# Fitting a minibinder to a Flavobacteriaceae head-tail adaptor protein

The site on this head-tail adaptor protein from Flavobacteriaceae posed a problem of mixed chemistry. A tryptophan lay among arginines and lysines on a surface of strands and loops, so an 87-residue helical minibinder had to cover nonpolar patches without stranding the charges beside them. All structures and outcomes here are unverified model predictions, not measurements.

Target sequence: MNRNEAYIGELTERVTIQSYVESKSQSTGATTSTWQVLKNCWAKVEDVSGTEEIEGRIVYVNKKSFVLRYDARLVGPGATKEKQVLFDDEKYNIVSVSKIGVKRYLRIKAFKID

Starting binder sequence: SNKEKYAPLNSMIFIIFSLYNLSDEQQIKIDELFFEYSDKFSKEDAKEVKELLEKEGNVKDLIKALDSEKFKNFRELMEKVEEIIEQ

Here is the predicted structure of the unmutated complex.
């Protein structure tokens, strides 16, 4: 058994991955933008203590780790740009996505936004 | 808790992904199907079907084992999963 099997049966929370989608009206040229559901998925959710540097100060922020099954749409340069996690009616900005194993899982680290 | 309700389903997804050489698209579709059906099952039935999957070792034989009316929704889910596996 390898480390990737440690998540067997543990992805039991429901989360939504949202994408910010822009469209432009052909008649007016006006840009409209909405958050749309990319997918609903299973995740293991963990609280992560963390800090960010803001204007030269160290600030503690609420971070969460979302472990979910591998999805190539979330991997690679720019893949998480303009994406958010919705969990428990709260929105989270994605800080990083890392792979766990070979195409097994992804870990999304994100912080809550107001 | 929701953990007890959903853990057998997520274990079944892992088992299926281990049994077959699935493309990324196939894995996403199967994951979404389990998500879509997840509230149609009791935790007791989900645990029982997971154990049957472990025993049968493949989806086709699991479908044959799910022949009673109480497993109608699980059989429907597994039939859709088998269709994706064969794509």
């Amino acid at each position: 058994m390898n480390r990737n099997e440690a998540y067997i049966g543990e992805l039991t929370e429901r989360v939504t991955i949202q994408s910010y989608v822009e469209s432009k009206s052909q008649s007016t040229g006006a840009t409209t933008s909405t958050w749309q559901v990319l997918k609903n998925c299973w995740a293991k959710v963990e609280d992560v203590s963390g800090t960010e540097e803001i204007e030269g100060r160290i600030v503690y922020v609420n971070k969460k780790s979302f472990v979910l099954r591998y999805d190539a749409r979330l991997v690679g340069p720019g893949a998480t740009k303009e994406k958010q996690v919705l969990f428990d009616d709260e929105k989270y900005n994605i800080v990083s996505v890392s792979k766990i194993g070979v195409k097994r899982y992804l870990r999304i680290k994100a912080f809550k936004i107001d | 808790s929701n953990k007890e309700k959903y853990a057998p389903l997520n274990s079944m997804i892992f088992i299926i992904f281990s049994l077959y050489n699935l493309s990324d698209e196939q894995q996403i579709k199967i994951d979404e199907l389990f998500f879509e059906y997840s509230d149609k099952f009791s935790k007791e039935d989900a645990k029982e079907v997971k154990e049957l999957l472990e025993k049968e070792g493949n989806v086709k034989d699991l479908i044959k084992a799910l022949d009673s009316e109480k497993f109608k929704n699980f059989r429907e889910l597994m039939e859709k999963v088998e269709e994706i596996i064969e794509q």

At the start, the binder's first helix lay against the target's N-terminal region and reached target W42 and R69. Its second helix set F35 against W42 and paired acidic side chains with target R14, R69 and K103. Each variant was compared with its parent, the best design up to that point.

## K to L at position 50

Binder K50, in the third helix, had no consistent contact with the target. With leucine there, the modelled complex appeared about as stable as the parent's. L50 made no lasting contact either, which probably explained the indifference, although binder S38 lost its hydrogen bond to target R14. The mutation was not kept.

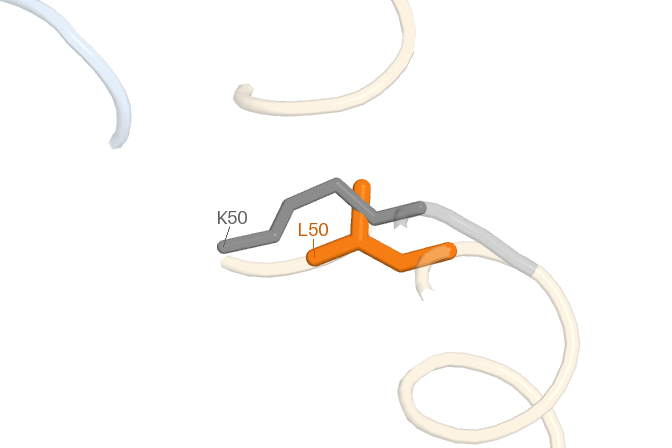
K to L at position 50, with the old side chain in gray and the new in orange; target residues, blue in the close-ups, are too distant to be drawn here. Throughout, dashed lines are the polar contacts of just the one model drawn; the discussion ignores those that don't recur across predictions.

## E to D at position 32

In the second helix, binder E32 only grazed target K39 and R73. Shortened to aspartate, it gave a binder predicted to bind much more strongly, and this became the parent.

D32 itself merely brushed target K39 and N40. Elsewhere, binder D31 gained a salt bridge to K39, I28 settled against target R73, and L9 met target W42. Binder Y6 stopped packing against target R14, and hydrogen bonds from binder N10 to the target L11 backbone and from S38 to R14 disappeared. The shorter acid may have let its neighbors seat better, since its own contacts did not explain the gain.

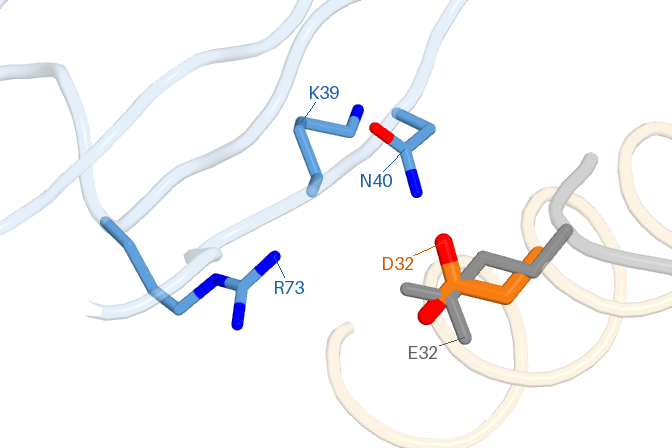
E to D at position 32, with target K39, N40 and R73.

## I to T at position 28

Binder I28, in the second helix, rested against target D71 and R73. Threonine there produced weaker predicted binding. T28 hardly reached either residue, although binder N10 regained its hydrogen bond to the target L11 backbone. The smaller, more polar side chain probably covered too little of this patch, and isoleucine stayed.

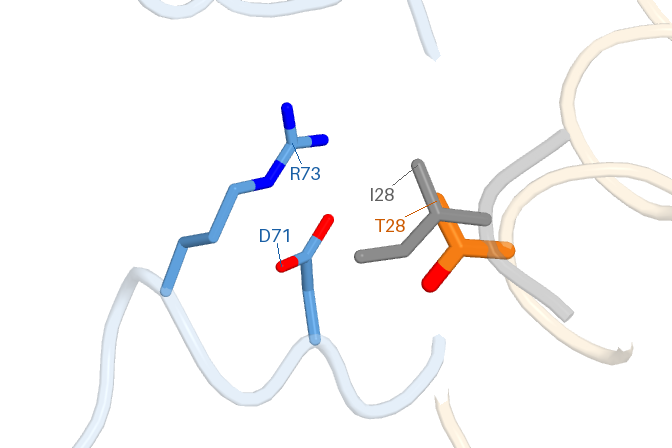
I to T at position 28, with target D71 and R73.

## F to Y at position 35

Binder F35 lay against target R14, N40, C41 and W42. All told, the tyrosine variant was predicted to bind much as the parent did. Y35 kept those contacts and hydrogen-bonded to R14, while binder N10 recovered its bond to the target L11 backbone. The hydroxyl may only have traded a bond to water for one to arginine. The parent was retained.

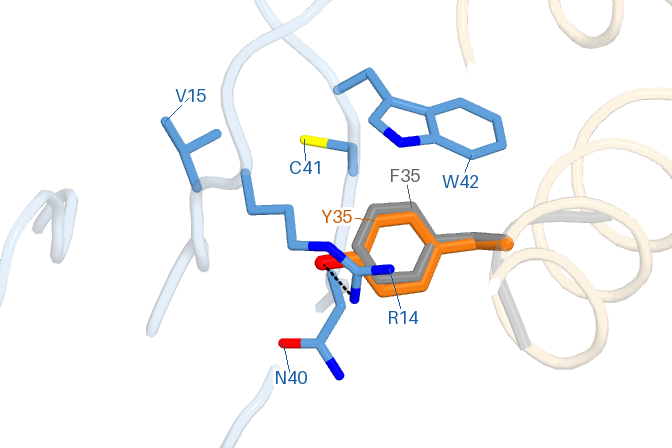
F to Y at position 35, with target R14, N40, C41 and W42.

## L to F at position 9, D to T at position 31, F to L at position 34

Binder L9 and F34 both touched target W42, while D31 formed salt bridges with target K39 and R69. Carrying all three mutations, the complex appeared far less stable in the model, and no reliable binding arrangement emerged. Removing the acid or reshaping the packing around W42 could each have contributed. None was kept.

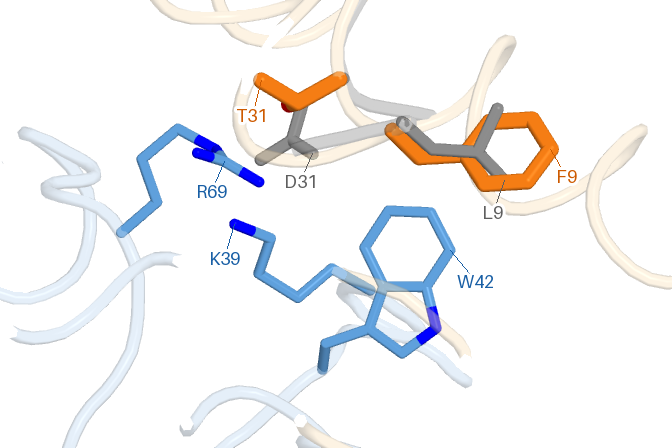
D to T at position 31 and L to F at position 9, overlaid on the parent's pose, with target K39, W42 and R69.

## F to R at position 14, D to N at position 31, D to I at position 39

Binder F14 contacted target E5, I8 and R104; D31 paired with target K39 and R69, and D39 with target R14. So mutated, the binder was expected to bind far more weakly and was discarded. It could not be placed with confidence. Losing two acids and adding an arginine plausibly clashed with this basic surface, but no single mutation could be blamed.

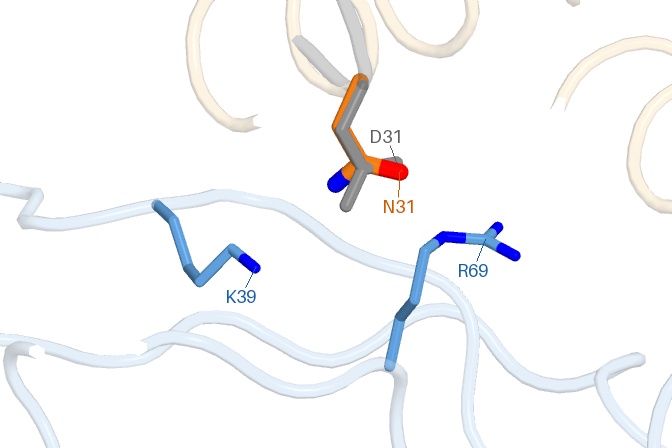
D to N at position 31, overlaid on the parent's pose, with target K39 and R69.

## I to T at position 13

Binder I13, in the first helix, leaned on target R69. Threonine brought much weaker predicted binding and was rejected.

T13 hydrogen-bonded to R69, and contacts shifted along the helix. Binder K3 moved from target T12 to G9, N2 met T12, and A7 met target I8, while L9 left target W42 and Y6 lost its hydrogen bond to target R14. Nonpolar packing against this arginine seemed to be worth more than the new hydrogen bond.

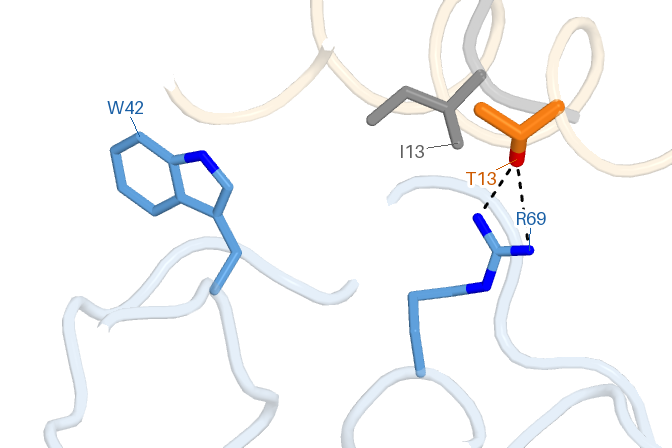
I to T at position 13, with target W42 and R69.

## I to L at position 28

Binder I28, which contacted target D71 and R73, became its isomer leucine. Overall, predicted binding was about the same, and the parent stood.

L28 packed against D71 alone, and binder D31 lost its salt bridge to target K39. In exchange, binder Y6 and S38 regained contact with target R14, and N10 with the target L11 backbone. Set beside threonine, this suggested that nonpolar bulk mattered more here than exact branching.

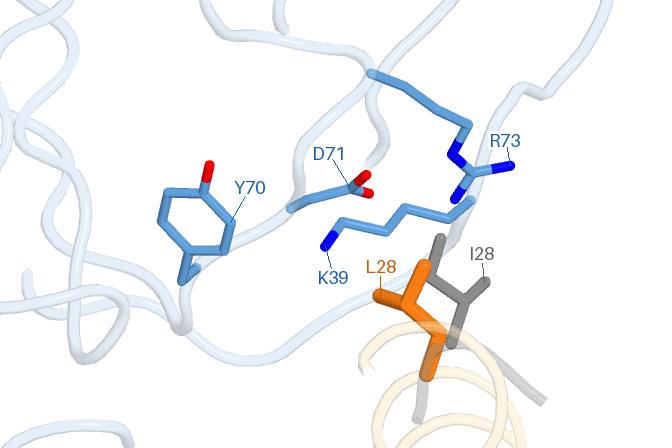
I to L at position 28, with target K39, Y70, D71 and R73.

## A to I at position 7, D to N at position 24, I to G at position 28

Binder A7 skimmed target I8 and G9, D24 touched target A72 and paired with K103, and I28 covered target D71 and R73. With these mutations, the computed complex looked far less stable and had no dependable geometry. Crowding at position 7, the lost charge and a helix-weakening glycine were all possible causes. The set was dropped.

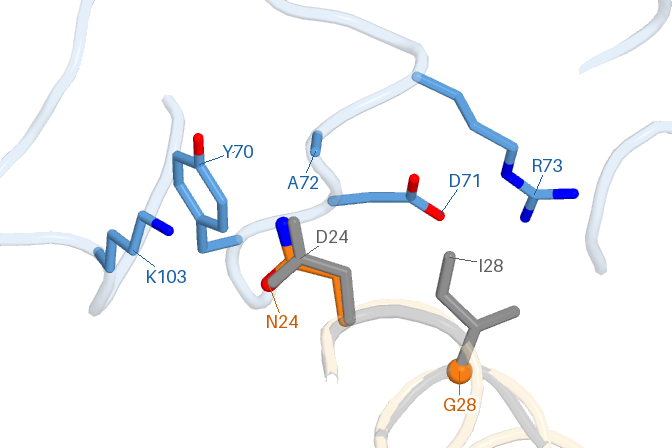
D to N at position 24 and I to G at position 28, overlaid on the parent's pose, with target D71, A72, R73 and K103.

## F to W at position 35

Binder F35 occupied the patch formed by target R14, N40, C41 and W42. Given tryptophan instead, the binder was predicted to bind much less strongly, so phenylalanine remained.

W35 touched the same residues, and binder Y6 gained packing against R14. However, binder L9, F14 and I28 lost contact with target W42, E5 and D71, respectively. A site that tolerated tyrosine apparently could not take the broader indole without disturbing both helices.

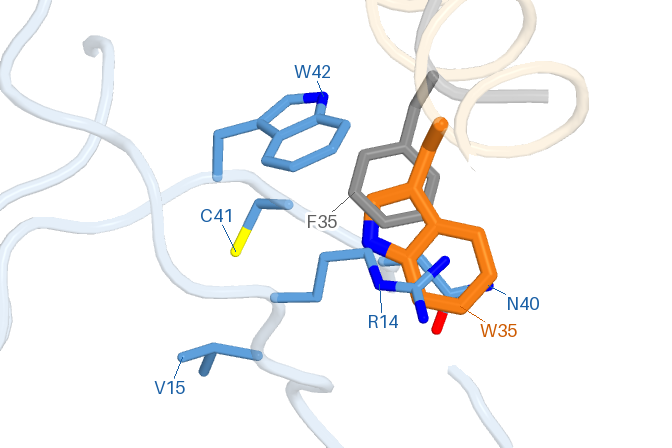
F to W at position 35, with target R14, N40, C41 and W42.

## I to R at position 28, D to E at position 32, F to M at position 35

Binder I28 lay on target D71 and R73, D32 grazed target K39 and N40, and F35 filled the patch beside target W42. Together the mutations produced far weaker predicted binding and were not adopted.

R28 put positive charge near R73, E32 just reached N40, and M35 kept the ring's partners. Despite small gains elsewhere, binder D24 lost its salt bridge to target K103, N10 its hydrogen bond to target R69, and L9 its contact with W42. Repulsion and the undoing of the favorable aspartate at position 32 may both have counted.

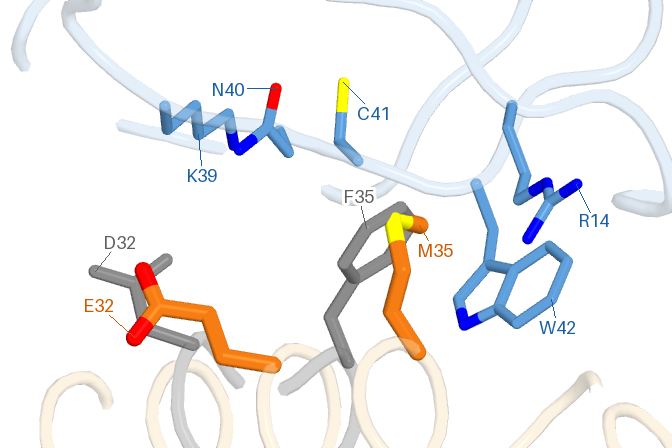
F to M at position 35 and D to E at position 32, with target R14, K39, N40, C41 and W42.

## N to L at position 10

Binder N10, in the first helix, touched target L11 and W42 and hydrogen-bonded to target R69. On balance, the leucine variant was predicted to bind far more weakly, with no trustworthy placement, and was set aside. Leucine is similar in size but cannot accept a hydrogen bond, so it probably left R69 short of a polar partner.

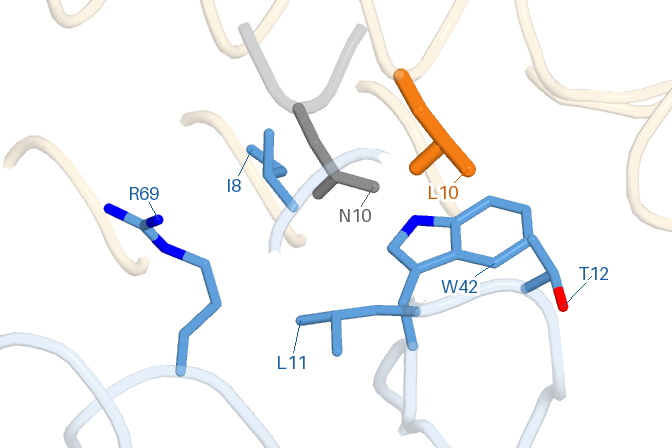
N to L at position 10, overlaid on the parent's pose, with target I8, L11, T12, W42 and R69.

## N to V at position 10

The same asparagine, next to target L11, W42 and R69, became valine. The modelled complex appeared far less stable than the parent's, and again no convincing pose was found. That a smaller hydrocarbon also fared poorly pointed to lost polarity more than crowding. Valine was not kept.

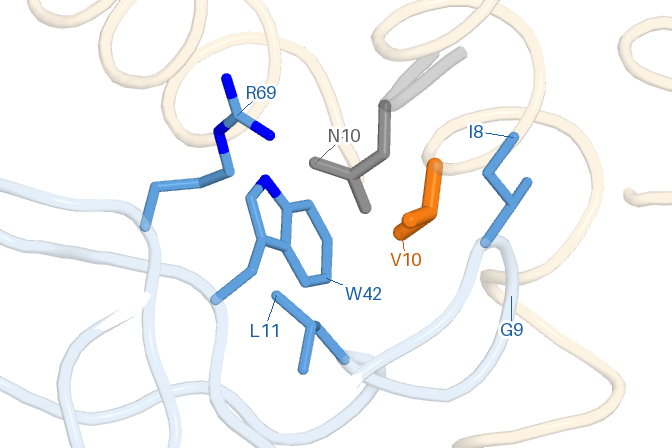
N to V at position 10, overlaid on the parent's pose, with target I8, G9, L11, W42 and R69.

## N to D at position 10

Here the amide of binder N10, hydrogen-bonded to target R69, became a carboxylate. With this mutation the binder was predicted to bind more strongly, and it became the parent.

D10 formed a salt bridge with R69, hydrogen-bonded to the target G9 backbone and packed against target I8. Binder Y6, A7 and F14 gained contacts with G9, I8 and R69, respectively, while losses included the Y6 bond to target R14 and L9 packing against target W42. Aspartate probably suited the position because it kept asparagine's shape while complementing the arginine's charge.

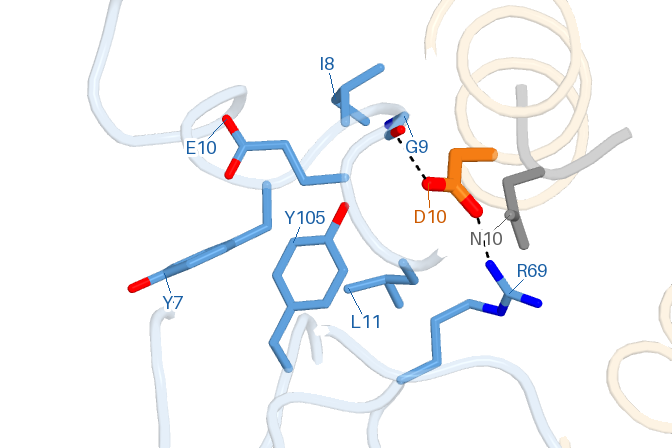
N to D at position 10, with target I8, G9, L11 and R69.

## K to Q at position 3, I to Q at position 28, F to Y at position 35

Binder K3 touched target G9 and E10, I28 covered target D71 and R73, and F35 sat beside target W42. The combination yielded much weaker predicted binding and was discarded.

Q3 hydrogen-bonded to the G9 backbone, Q28 only skimmed target K39 and D71, and Y35 kept the ring's packing. Binder A7 and D10 shifted from target I8 toward G9. Tyrosine alone had been neutral in an earlier parent, so suspicion fell on the glutamines, though neither was isolated.

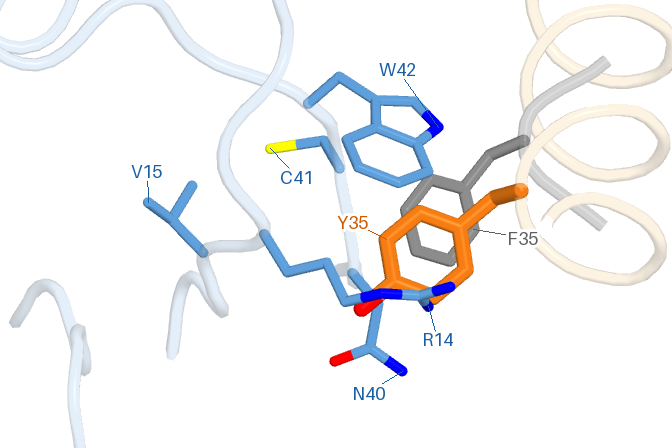
F to Y at position 35, with target R14, N40, C41 and W42.

## D to R at position 10, F to W at position 14, D to T at position 39

Binder D10 paired with target R69, F14 contacted target I8, R69, R104 and Y105, and D39 paired with target R14. Taken together, the mutations gave a variant expected to bind far more weakly, and its position on the target was unresolved. An arginine facing R69 was a likely liability, though the larger ring and the lost acid at position 39 could also have mattered. The parent stayed.

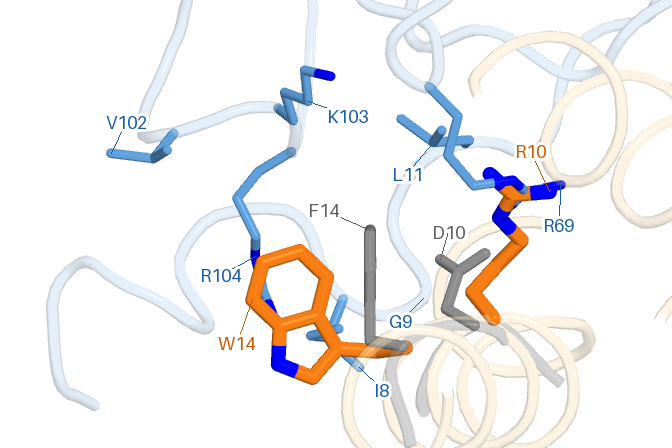
D to R at position 10 and F to W at position 14, overlaid on the parent's pose, with target I8, G9, R69 and R104.

## Y to F at position 6, S to D at position 18, D to Y at position 39

Binder Y6 lay against target G9, T12 and W42, S18 had no regular partner, and D39 formed a salt bridge with target R14. Carrying these mutations, the predicted complex appeared more stable, and all three passed into the new parent.

F6 kept the tyrosine's contacts, D18 formed a salt bridge with target R104, and Y39 hydrogen-bonded to R14 while packing against W42. Binder A7 lost contact with target I8, and D32 lost a salt bridge it had acquired with target K39. The new charge pair and the extra cover on W42 were both plausible contributors, but their shares could not be separated.

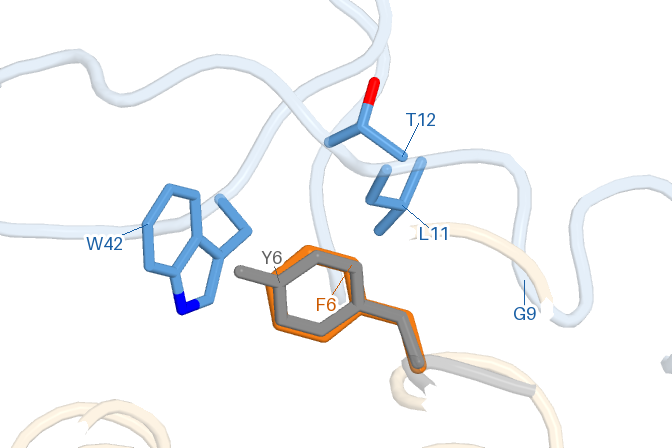
Y to F at position 6, with target G9, L11, T12 and W42.

## N to F at position 2, I to P at position 28, F to L at position 35

Binder N2 touched target T12, I28 rested on target D71 and R73, and F35 adjoined target W42. Altered in these ways, the binder was predicted to bind far less strongly, with no credible docking, and was rejected. Proline may have distorted the second helix, and leucine offered less flat surface than a ring, but the effects were confounded.

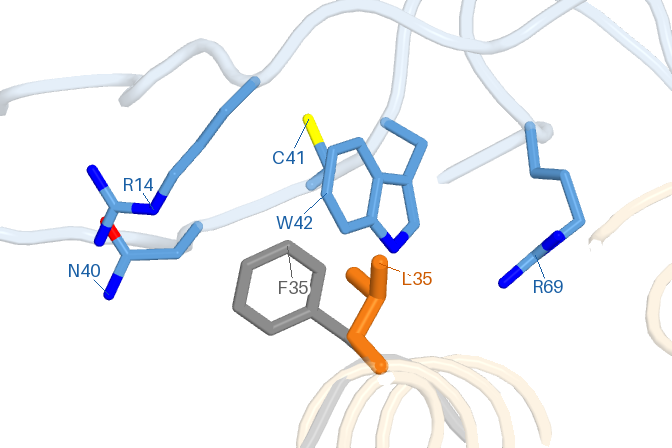
F to L at position 35, overlaid on the parent's pose, with target R14, N40, C41, W42 and R69.

## N to L at position 2

Binder N2, near the start of the first helix, contacted target T12. Leucine left predicted binding essentially unaltered. L2 touched the same threonine, suggesting that this peripheral contact depended little on polarity. Asparagine was retained.

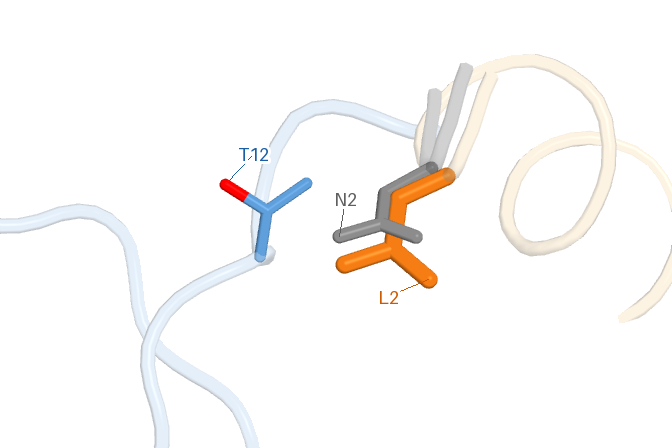
N to L at position 2, with target T12.

## The final design and what this target wants

The best design carried Y to F at position 6, N to D at position 10, S to D at position 18, E to D at position 32 and D to Y at position 39. It was predicted to bind far more strongly than the starting binder, through a confidently modelled interface.

Final binder sequence: SNKEKFAPLDSMIFIIFDLYNLSDEQQIKIDDLFFEYSYKFSKEDAKEVKELLEKEGNVKDLIKALDSEKFKNFRELMEKVEEIIEQ

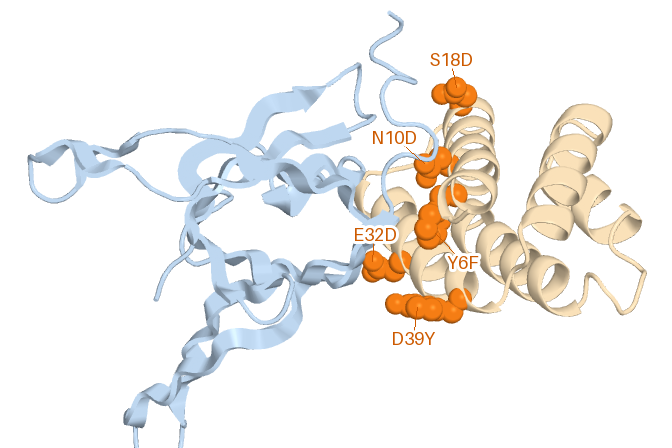
The final complex, with the target in pale blue, the binder in pale orange and side chains that differ from the start as orange spheres.

The predictions favored aromatic cover around target W42, supplied by binder F6, F35 and Y39, with binder F14 against target I8, R69, R104 and Y105. Position 35 accepted phenylalanine or tyrosine. Nonpolar bulk suited position 13, as isoleucine against target R69, and position 28, as isoleucine or leucine near target D71.

Around that packing, the predictions favored aspartates facing basic residues: binder D10 with target R69, D31 with K39 and R69, D24 with K103, and D18 with R104. Of these, only D10 was tested alone. Aspartate was also preferred to glutamate at position 32, apparently indirectly, while positions 2 and 50 took leucine without evident effect.

The predictions argued against leucine or valine at position 10, threonine at 13 or 28, and tryptophan at 35. With less certainty, since those mutations came in groups, they also disfavored neutralizing D24 or D31, placing arginine opposite the target's arginines, and putting glycine or proline within the second helix.